# Side-chain changes in an antibody against a Myxococcus Nif11 domain protein

The antibody Fv examined here covers a mostly helical surface on a Nif11 domain-containing protein from Myxococcus. That surface includes a helix bearing both acidic and basic side chains, a short loop, a hydrophobic patch, and a helical stretch rich in arginine and lysine.

Target sequence: MSLEDFERFRVRVLEDGVLQEELRGPKDVPGFIALAIRLGAERGCHFTEAELRELIREERKRWLGTWV

Starting antibody: VH: QVQLVESGGGVVRPGRSLRLSCAASGFTFSSYPMNWVRQAPGKGLEWVAYISSKGNYKYYRDSVKGRFTISRDDSKNTLYLQMNSLRTEDTAVYYCARYNPIKNPSGIYAEVMDVWGLGTTVTVSS VL: DIVMTQSPLSLSVTPGEPASISCRSSQSDPPEALYYLLDWYLQKPGHSPQLLIYLDDDRFSGVPDRFSGSGSGTEYTLKISRVEAEDVGVYYCMQKLFTSLTFGQGTKLEIK

Here is the predicted structure of the unmutated complex.
């Protein structure tokens, strides 16, 4: 289930300064979503655009506070 | 005491260059990203540029991209803003600000500009 | 580009009375507005800005509890339950998406 993958990715972001800096690069939401999906997949954390959008809608501060 | 002090402002004609400095003290400068924020006379705040703690990521507002360069020298605890091809619309007080990752009571991280300098004034006029 | 619009642009308040400042994003797609986080700053006369509220509604260390933030998406509010003389200055909201930082135009608070 993608929630487990999101949580694993969140932990990786908190631990990895390079990953944090790369996630700051996008200038709009579509760019951010595409990047998060790609960087997640590179680390074995798989989620779709629809899943990421739904999760942010539900727990916005938890996820965005980690990545911004 | 945590402190940021800007310097290097002045009055210049359009097309000229200035370099601003921001001297940091009271904290481990190399551990923090930094921002420049400006404020035109009688106007509001406007973000200008960001630099990562290691200096390897830099971001700019579109209107200054290609003209301004943010940099840091951690051995001197100093942040810089090189401003080339200055325009009248660049006239402002320029602040440096520390970007600090803090945690709210629920354990959620956010980066905030928690320490600001006193500002240095740049005037670009014919 | 995102514009943050504050209202009112200025207000004059009797000491001890409440004040309310709103901040609205120009993001026309409300689901997209959920990806921004909002901070509030105060610039007292003759001073540099200081942080009041982050993550939409969290008070920064040392900020009195008479300050509170609320809202999400396109609409945000800063409230001061009882205005004191030290609260005078210009209040700015700032919406951020990653490195894209956008300040509102400011709201000047004065004492009657």
């Amino acid at each position: 289930m993608s929630l487990e993958d999101f949580e694993r990715f969140r932990v990786r972001v908190l631990e990895d300064g390079v990953l944090q800096e790369e996630l700051r690069g996008p200038k709009d939401v579509p760019g951010f979503i595409a990047l998060a999906i790609r960087l997640g997949a590179e680390r074995g954390c798989h989620f779709t655009e629809a899943e990421l959008r739904e999760l942010i809608r539900e727990e916005r501060k938890r996820w965005l506070g980690t990545w911004v | 005491q945590v402190q940021l002090v800007e310097s290097g402002g002045g009055v210049v004609r359009p097309g000229r260059s200035l370099r601003l400095s921001c001297a940091a003290s009271g904290f481990t400068f190399s551990s923090y990203p930094m921002n420049w924020v400006r404020q035109a006379p009688g106007k509001g705040l406007e973000w200008v540029a960001y630099i990562s703690s290691k200096g390897n990521y830099k971001y700019y507002r579109d209107s200054v991209k290609g003209r301004f360069t943010i940099s840091r020298d951690d051995s001197k605890n100093t942040l810089y803003l090189q401003m080339n091809s200055l325009r009248t619309e660049d006239t402002a007080v320029y602040y440096c600000a520390r970007y600090n990752p803090i945690k709210n009571p629920s354990g959620i991280y956010a980066e905030v500009m928690d320490v600001w300098g006193l500002g240095t004034t740049v005037t670009v006029s014919s | 580009d995102i514009v943050m619009t504050q209202s009112p642009l200025s207000l004059s308040v009797t000491p001890g009375e409440p004040a309310s400042i709103s901040c609205r994003s120009s993001q026309s797609d409300p689901p997209e507005a959920l990806y921004y986080l909002l901070d509030w700053y105060l610039q007292k006369p003759g001073h540099s800005p200081q942080l009041l509220i982050y993550l939409d509604d969290d008070r920064f260390s040392g900020v009195p509890d008479r300050f509170s933030g609320s809202g999400s998406g396109t609409e945000y509010t800063l409230k001061i339950s009882r205005v004191e003389a030290e609260d005078v200055g210009v209040y700015y909201c700032m919406q951020k998406l990653f490195t894209s930082l956008t300040f509102g135009q400011g709201t000047k608070l004065e004492i009657k």

Numbering runs sequentially along each chain and follows no antibody convention. Antibody residues are marked heavy or light, and unmarked residues belong to the target. Each variant is compared with the parent sequence, meaning the best design up to that point. All structures and binding effects come from computation, not from experiment.

## 1. Light E32W

Light E32, in CDR-L1, rests against V29 and forms a salt bridge with R53. Tryptophan here is expected to reduce affinity sharply. No reliable bound structure emerges, so the lost charge pair and the added bulk are only possible causes.

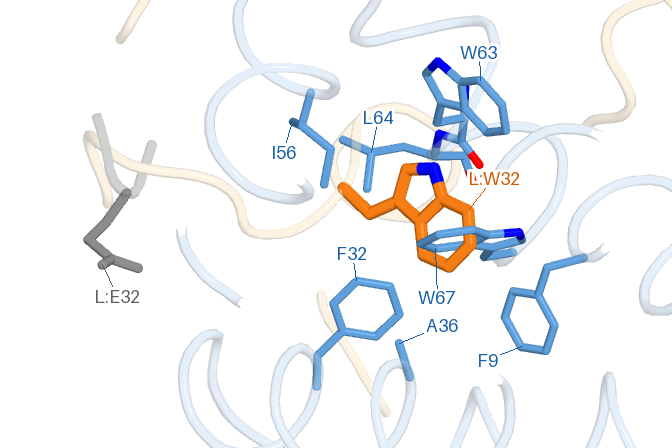
Light E32W is overlaid on the parent pose near F32, I56 and W63, with the old side chain gray, the new one orange and target residues blue. Each close-up shows one of several predicted models, with close polar atoms joined by dashes; the discussion ignores those that don't recur across predictions.

## 2. Heavy Y50H

In CDR-H2, heavy Y50 hydrogen-bonds to E21 and R24. With histidine in its place, the antibody is far less likely to bind, by the model. Its position on the target is uncertain, but the shorter side chain may be unable to bridge those residues.

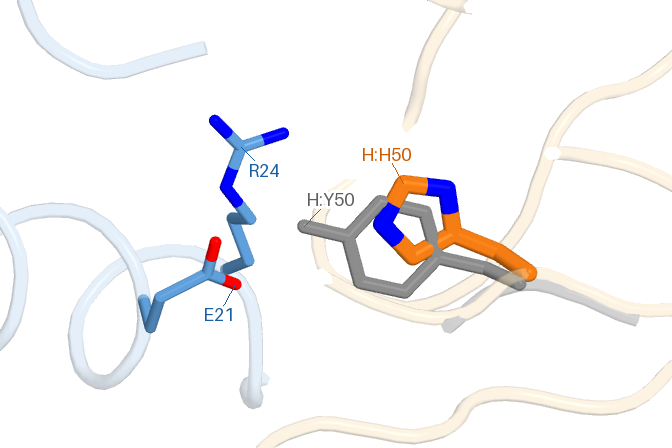
Heavy Y50H is overlaid on the parent pose beside E21 and R24.

## 3. Light Y35L

Light Y35 of CDR-L1 sits in the hydrophobic patch, against V29, I33, I56 and L64. The change to leucine is expected to reduce affinity. The new contacts cannot be assigned reliably, though leucine plausibly fills less of the patch than an aromatic ring does.

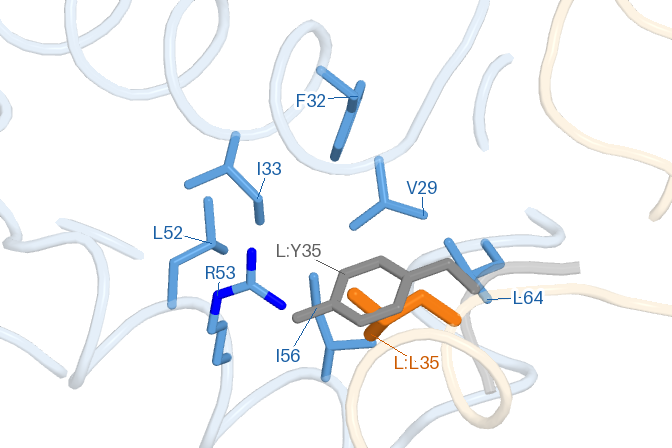
Light Y35L is shown among V29, F32, I33, I56 and L64.

## 4. Light E32M and light F98M

Methionine replaces both light E32, which contacts V29 and R53, and light F98 in CDR-L3, which touches R24, F32 and V68. The pair is expected to reduce affinity greatly. The model offers no dependable complex, and the cost could come from losing the charge, the ring or both.

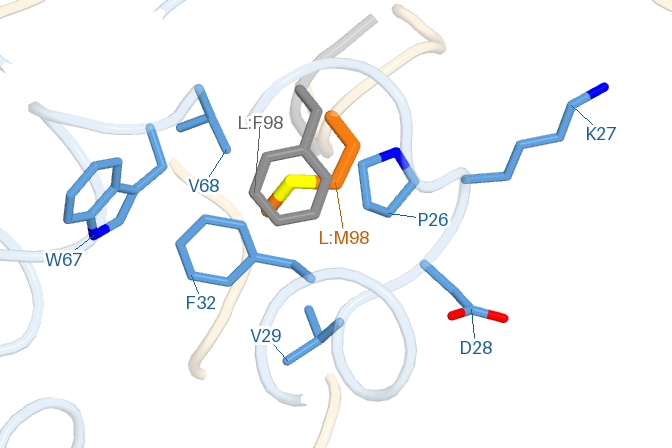
Light F98M appears near P26, V29, F32 and V68.

## 5. Heavy P101F and light T99N

Heavy P101, in CDR-H3, has no consistent target contact. Light T99, in CDR-L3, lies against R24 and hydrogen-bonds to its backbone. Changing them to phenylalanine and asparagine is expected to enhance affinity greatly, and this variant becomes the parent sequence.

Heavy F101 reaches L14. Light N99 stays against R24, makes a backbone-to-backbone hydrogen bond with it, and also bonds to the backbone of G25. Nearby, light F98 trades R24 for D28 and V29, while heavy Y59 loses G25. Added hydrophobic contact and a better fit to the target loop may both help, but neither change is tested alone.

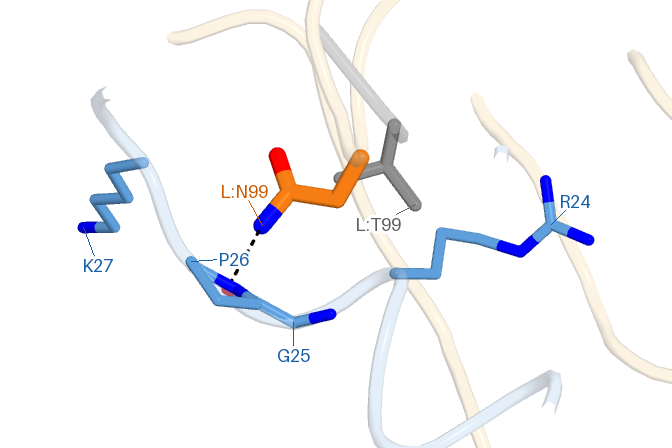
Light T99N is shown beside R24, G25, P26 and K27.

## 6. Heavy Y50S and heavy I108W

Heavy Y50 touches and hydrogen-bonds to E21 and R24, while heavy I108 in CDR-H3 leans on K61 and R62. With serine and tryptophan at these sites, the variant is less likely to bind, by the model.

Tryptophan keeps the same partners, but serine makes no lasting contact, and heavy Y59 and light N99 stop packing against R24. This suggests that the missing tyrosine is responsible, although tryptophan may contribute.

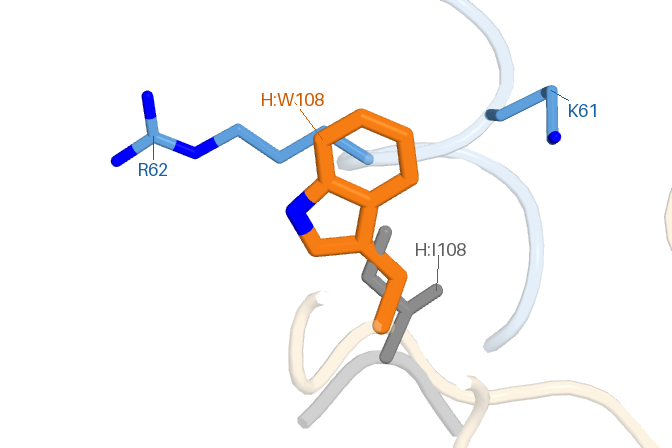
Heavy I108W appears next to K61 and R62.

## 7. Light Y35L and light L37V

Light Y35 now touches V29, F32, I33, I56 and L64, and its CDR-L1 neighbor light L37 touches K61 and L64. Shrinking them to leucine and valine is expected to reduce affinity severely. No trustworthy pose results, but both changes remove bulk around L64 and could leave it poorly covered.

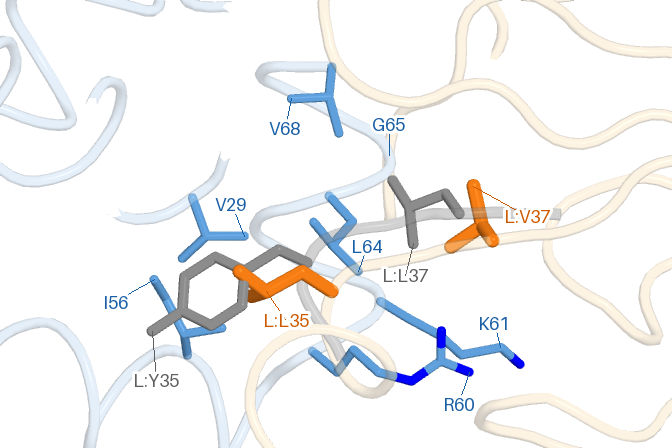
Light Y35L and light L37V are shown with V29, I56, K61 and L64.

## 8. Heavy Y59I

Heavy Y59, in CDR-H2, lies against R24. By the model, isoleucine here makes the antibody much less likely to bind.

Isoleucine finds no stable partner, and heavy Y50 loses its hydrogen bond to E21 and its packing against E21 and R24. The ring of heavy Y59 may therefore help position its neighbor as well as offering the arginine a flat face.

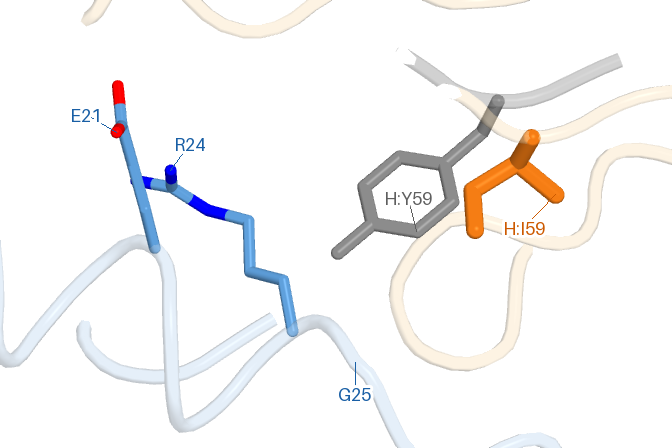
Heavy Y59I appears alongside E21, R24 and G25.

## 9. Light Y35L

Leucine again replaces light Y35, the ring spanning the hydrophobic patch, now as the only change to the current parent sequence. It is expected to reduce affinity steeply.

Leucine retains V29 and L64 but loses F32, I33 and I56. The heavy Y50 hydrogen bond to R24, the heavy F101 contact with L14 and the light E32 salt bridge to R53 also disappear. Underfilling this patch seems to unsettle both chains.

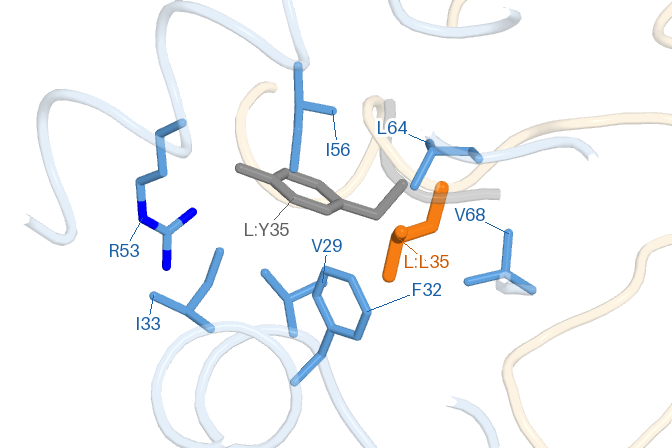
Light Y35L is drawn with V29, F32, I33, I56 and L64.

## 10. Light L37F and light D56V

Light L37 contacts K61 and L64, and light D56 in CDR-L2 forms a salt bridge with R60. The variant carrying phenylalanine and valine is far less likely to bind, by the model. With no credible complex to inspect, crowding by the ring and loss of the charge pair both remain possible reasons.

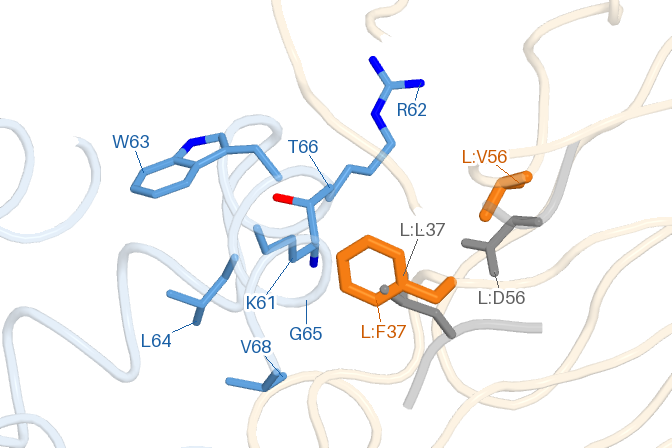
Light L37F and light D56V appear near K61, R62, W63 and L64.

## 11. Light P31E

Light P31, in CDR-L1, makes no persistent contact with the target. Glutamate here is expected to enhance affinity, and the change joins the parent sequence.

Light E31 forms a salt bridge with R57, and light N99 gains a hydrogen bond to the backbone of P26, while light E32 gives up its bridge to R53. The new acid likely suits this basic helix, and removing proline may also let the loop adjust.

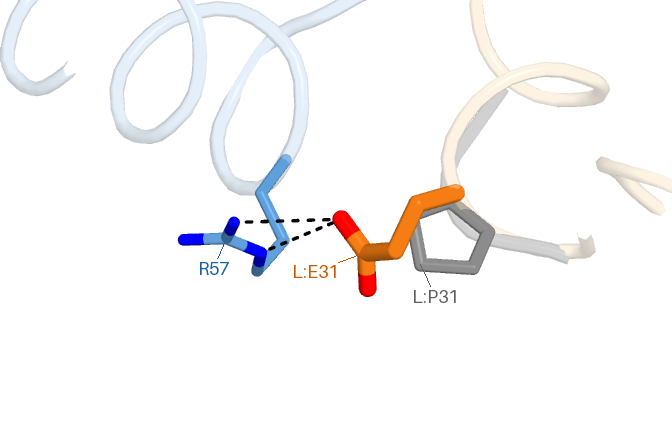
Light P31E is shown with R57.

## 12. Heavy Y59W and light Y36W

Heavy Y59 rests on R24, while light Y36 in CDR-L1 touches V29 and hydrogen-bonds to R60 through its own backbone. Enlarging both to tryptophan is expected to reduce affinity.

Heavy W59 keeps R24 and adds E21, but heavy Y50 no longer packs against R24. Light W36 holds the backbone bond and loses V29, and a light N99 hydrogen bond shifts from P26 to R24. Either larger ring could be disturbing the fit.

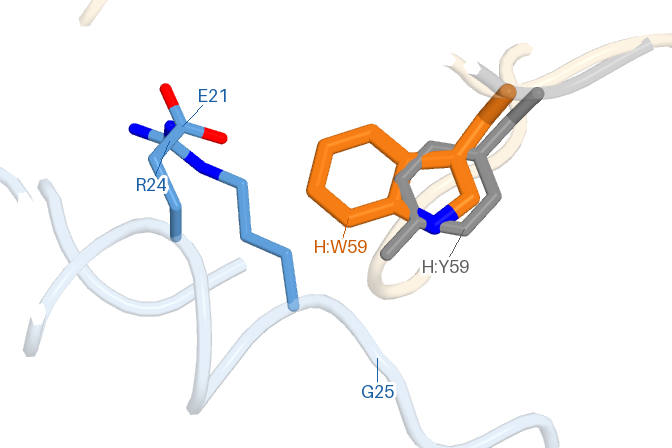
Heavy Y59W appears beside E21, R24 and G25.

## 13. Heavy E111K

Heavy E111, in CDR-H3, forms a salt bridge with R24. Reversing its charge with lysine is expected to leave affinity about the same, and the parent sequence keeps glutamate.

Lysine puts a positive charge near R24, which loses its hydrogen bond with heavy Y50 and its contact with heavy Y59. Light Y35 also loses L64. However, light E32 regains its bridge to R53, and light N99 adds a bond to the R24 backbone. These gains may compensate, though the contacts do not fully explain the tolerance.

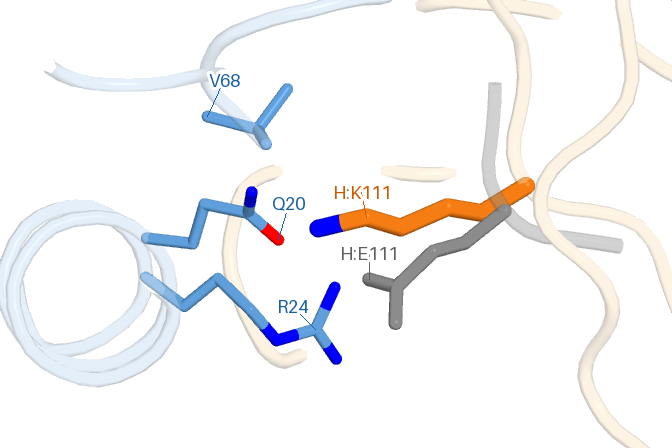
Heavy E111K is shown near Q20, R24 and V68.

## 14. Light F98R

Light F98 nestles among P26, D28, V29, F32 and V68. Arginine makes the antibody less likely to bind, by the model.

Of those partners, only F32 remains. Hydrogen bonds from framework residue light Y76 to R60 and from light N99 to P26 vanish, although heavy F101 picks up T66. A flexible, charged side chain is probably a poor match for this largely nonpolar site.

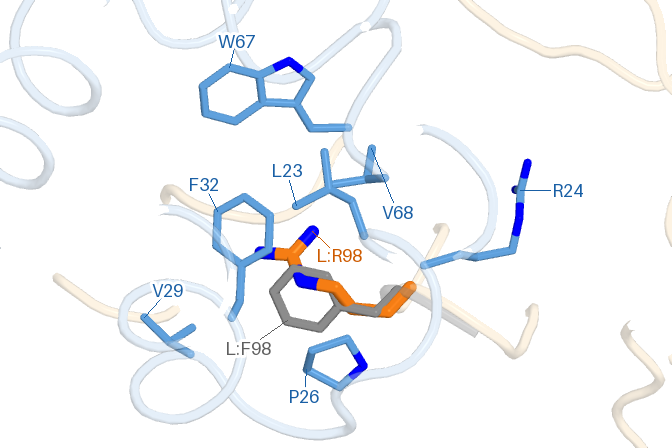
Light F98R appears among P26, V29, F32 and V68.

## 15. Light Y35F and light F98V

Light Y35, which spans the patch from V29 to L64, loses its hydroxyl. Light F98, which touches the target loop, V29, F32 and V68, shrinks to valine. Together the changes are expected to reduce affinity.

Light F35 stays in the patch, gaining L52 and R53 but losing L64. Light V98 keeps P26 and F32 and adds R24, but loses D28, V29 and V68. Valine may be too small, although a role for the hydroxyl cannot be excluded.

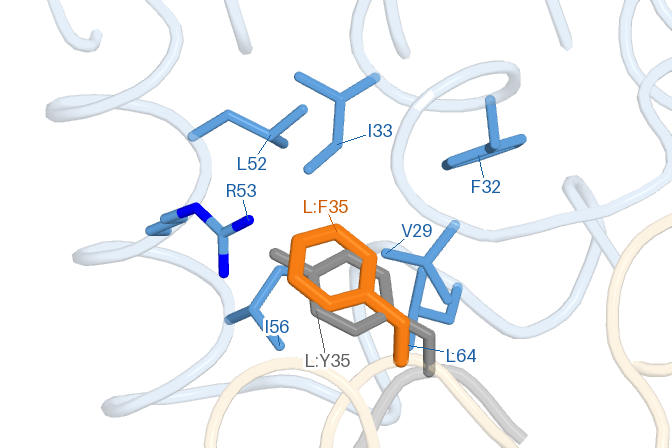
Light Y35F is drawn with V29, F32, L52, R53 and L64.

## 16. Light D56R and light F98R

Arginine replaces both light D56, the salt-bridge partner of R60, and light F98, the ring beside V29, F32 and V68. This variant is much less likely to bind, by the model, and has no well-defined pose. It fares worse than light F98R alone, which suggests an added cost from placing a positive charge near R60.

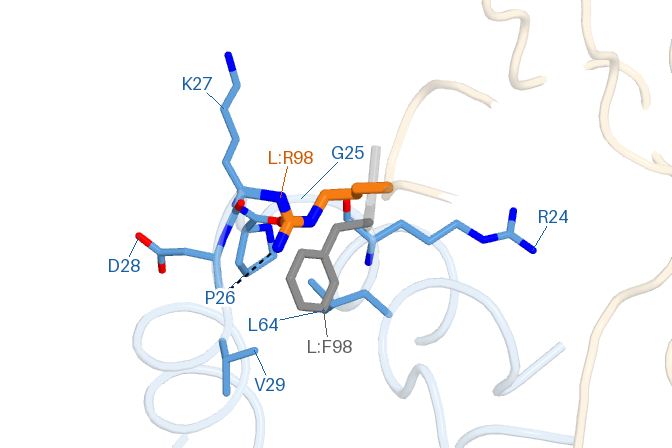
Light F98R is shown near R24, P26, D28 and V29.

## What this target wants from a binder

The best design overall is variant 11, which carries heavy P101F, light T99N and light P31E. Together these changes are expected to enhance affinity greatly over the start, and the interface is predicted with confidence.

Final antibody: VH: QVQLVESGGGVVRPGRSLRLSCAASGFTFSSYPMNWVRQAPGKGLEWVAYISSKGNYKYYRDSVKGRFTISRDDSKNTLYLQMNSLRTEDTAVYYCARYNFIKNPSGIYAEVMDVWGLGTTVTVSS VL: DIVMTQSPLSLSVTPGEPASISCRSSQSDPEEALYYLLDWYLQKPGHSPQLLIYLDDDRFSGVPDRFSGSGSGTEYTLKISRVEAEDVGVYYCMQKLFNSLTFGQGTKLEIK

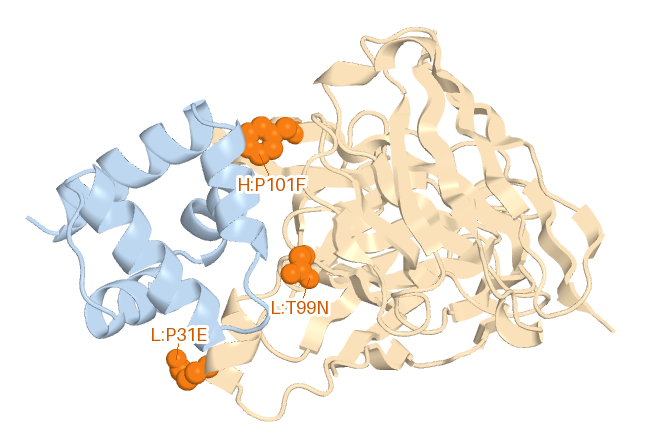
The final complex shows the target in pale blue, the antibody in pale orange and the side chains that differ from the start as orange spheres.

The predictions favor aromatic rings at light 35 and light 98 to cover the hydrophobic surface around V29 and F32, with leucine at light 37 beside L64. They also favor tyrosines at heavy 50 and heavy 59 around E21 and R24.

Along the basic helix, the favored design presents acids: light E31 to R57, light D56 to R60, and the unvaried light D57 and light D58 to K61. Light N99 supplies hydrogen bonds to the backbone from R24 to P26. It is favored jointly with heavy F101, whose L14 contact does not persist in the final model.

The predictions argue against replacing the key rings with smaller or charged side chains, and none of the variants introducing tryptophan improves on its parent. Charge needs judging site by site: heavy E111 tolerates reversal, whereas every variant that replaces light E32 or light D56, alone or alongside another change, is expected to reduce affinity sharply.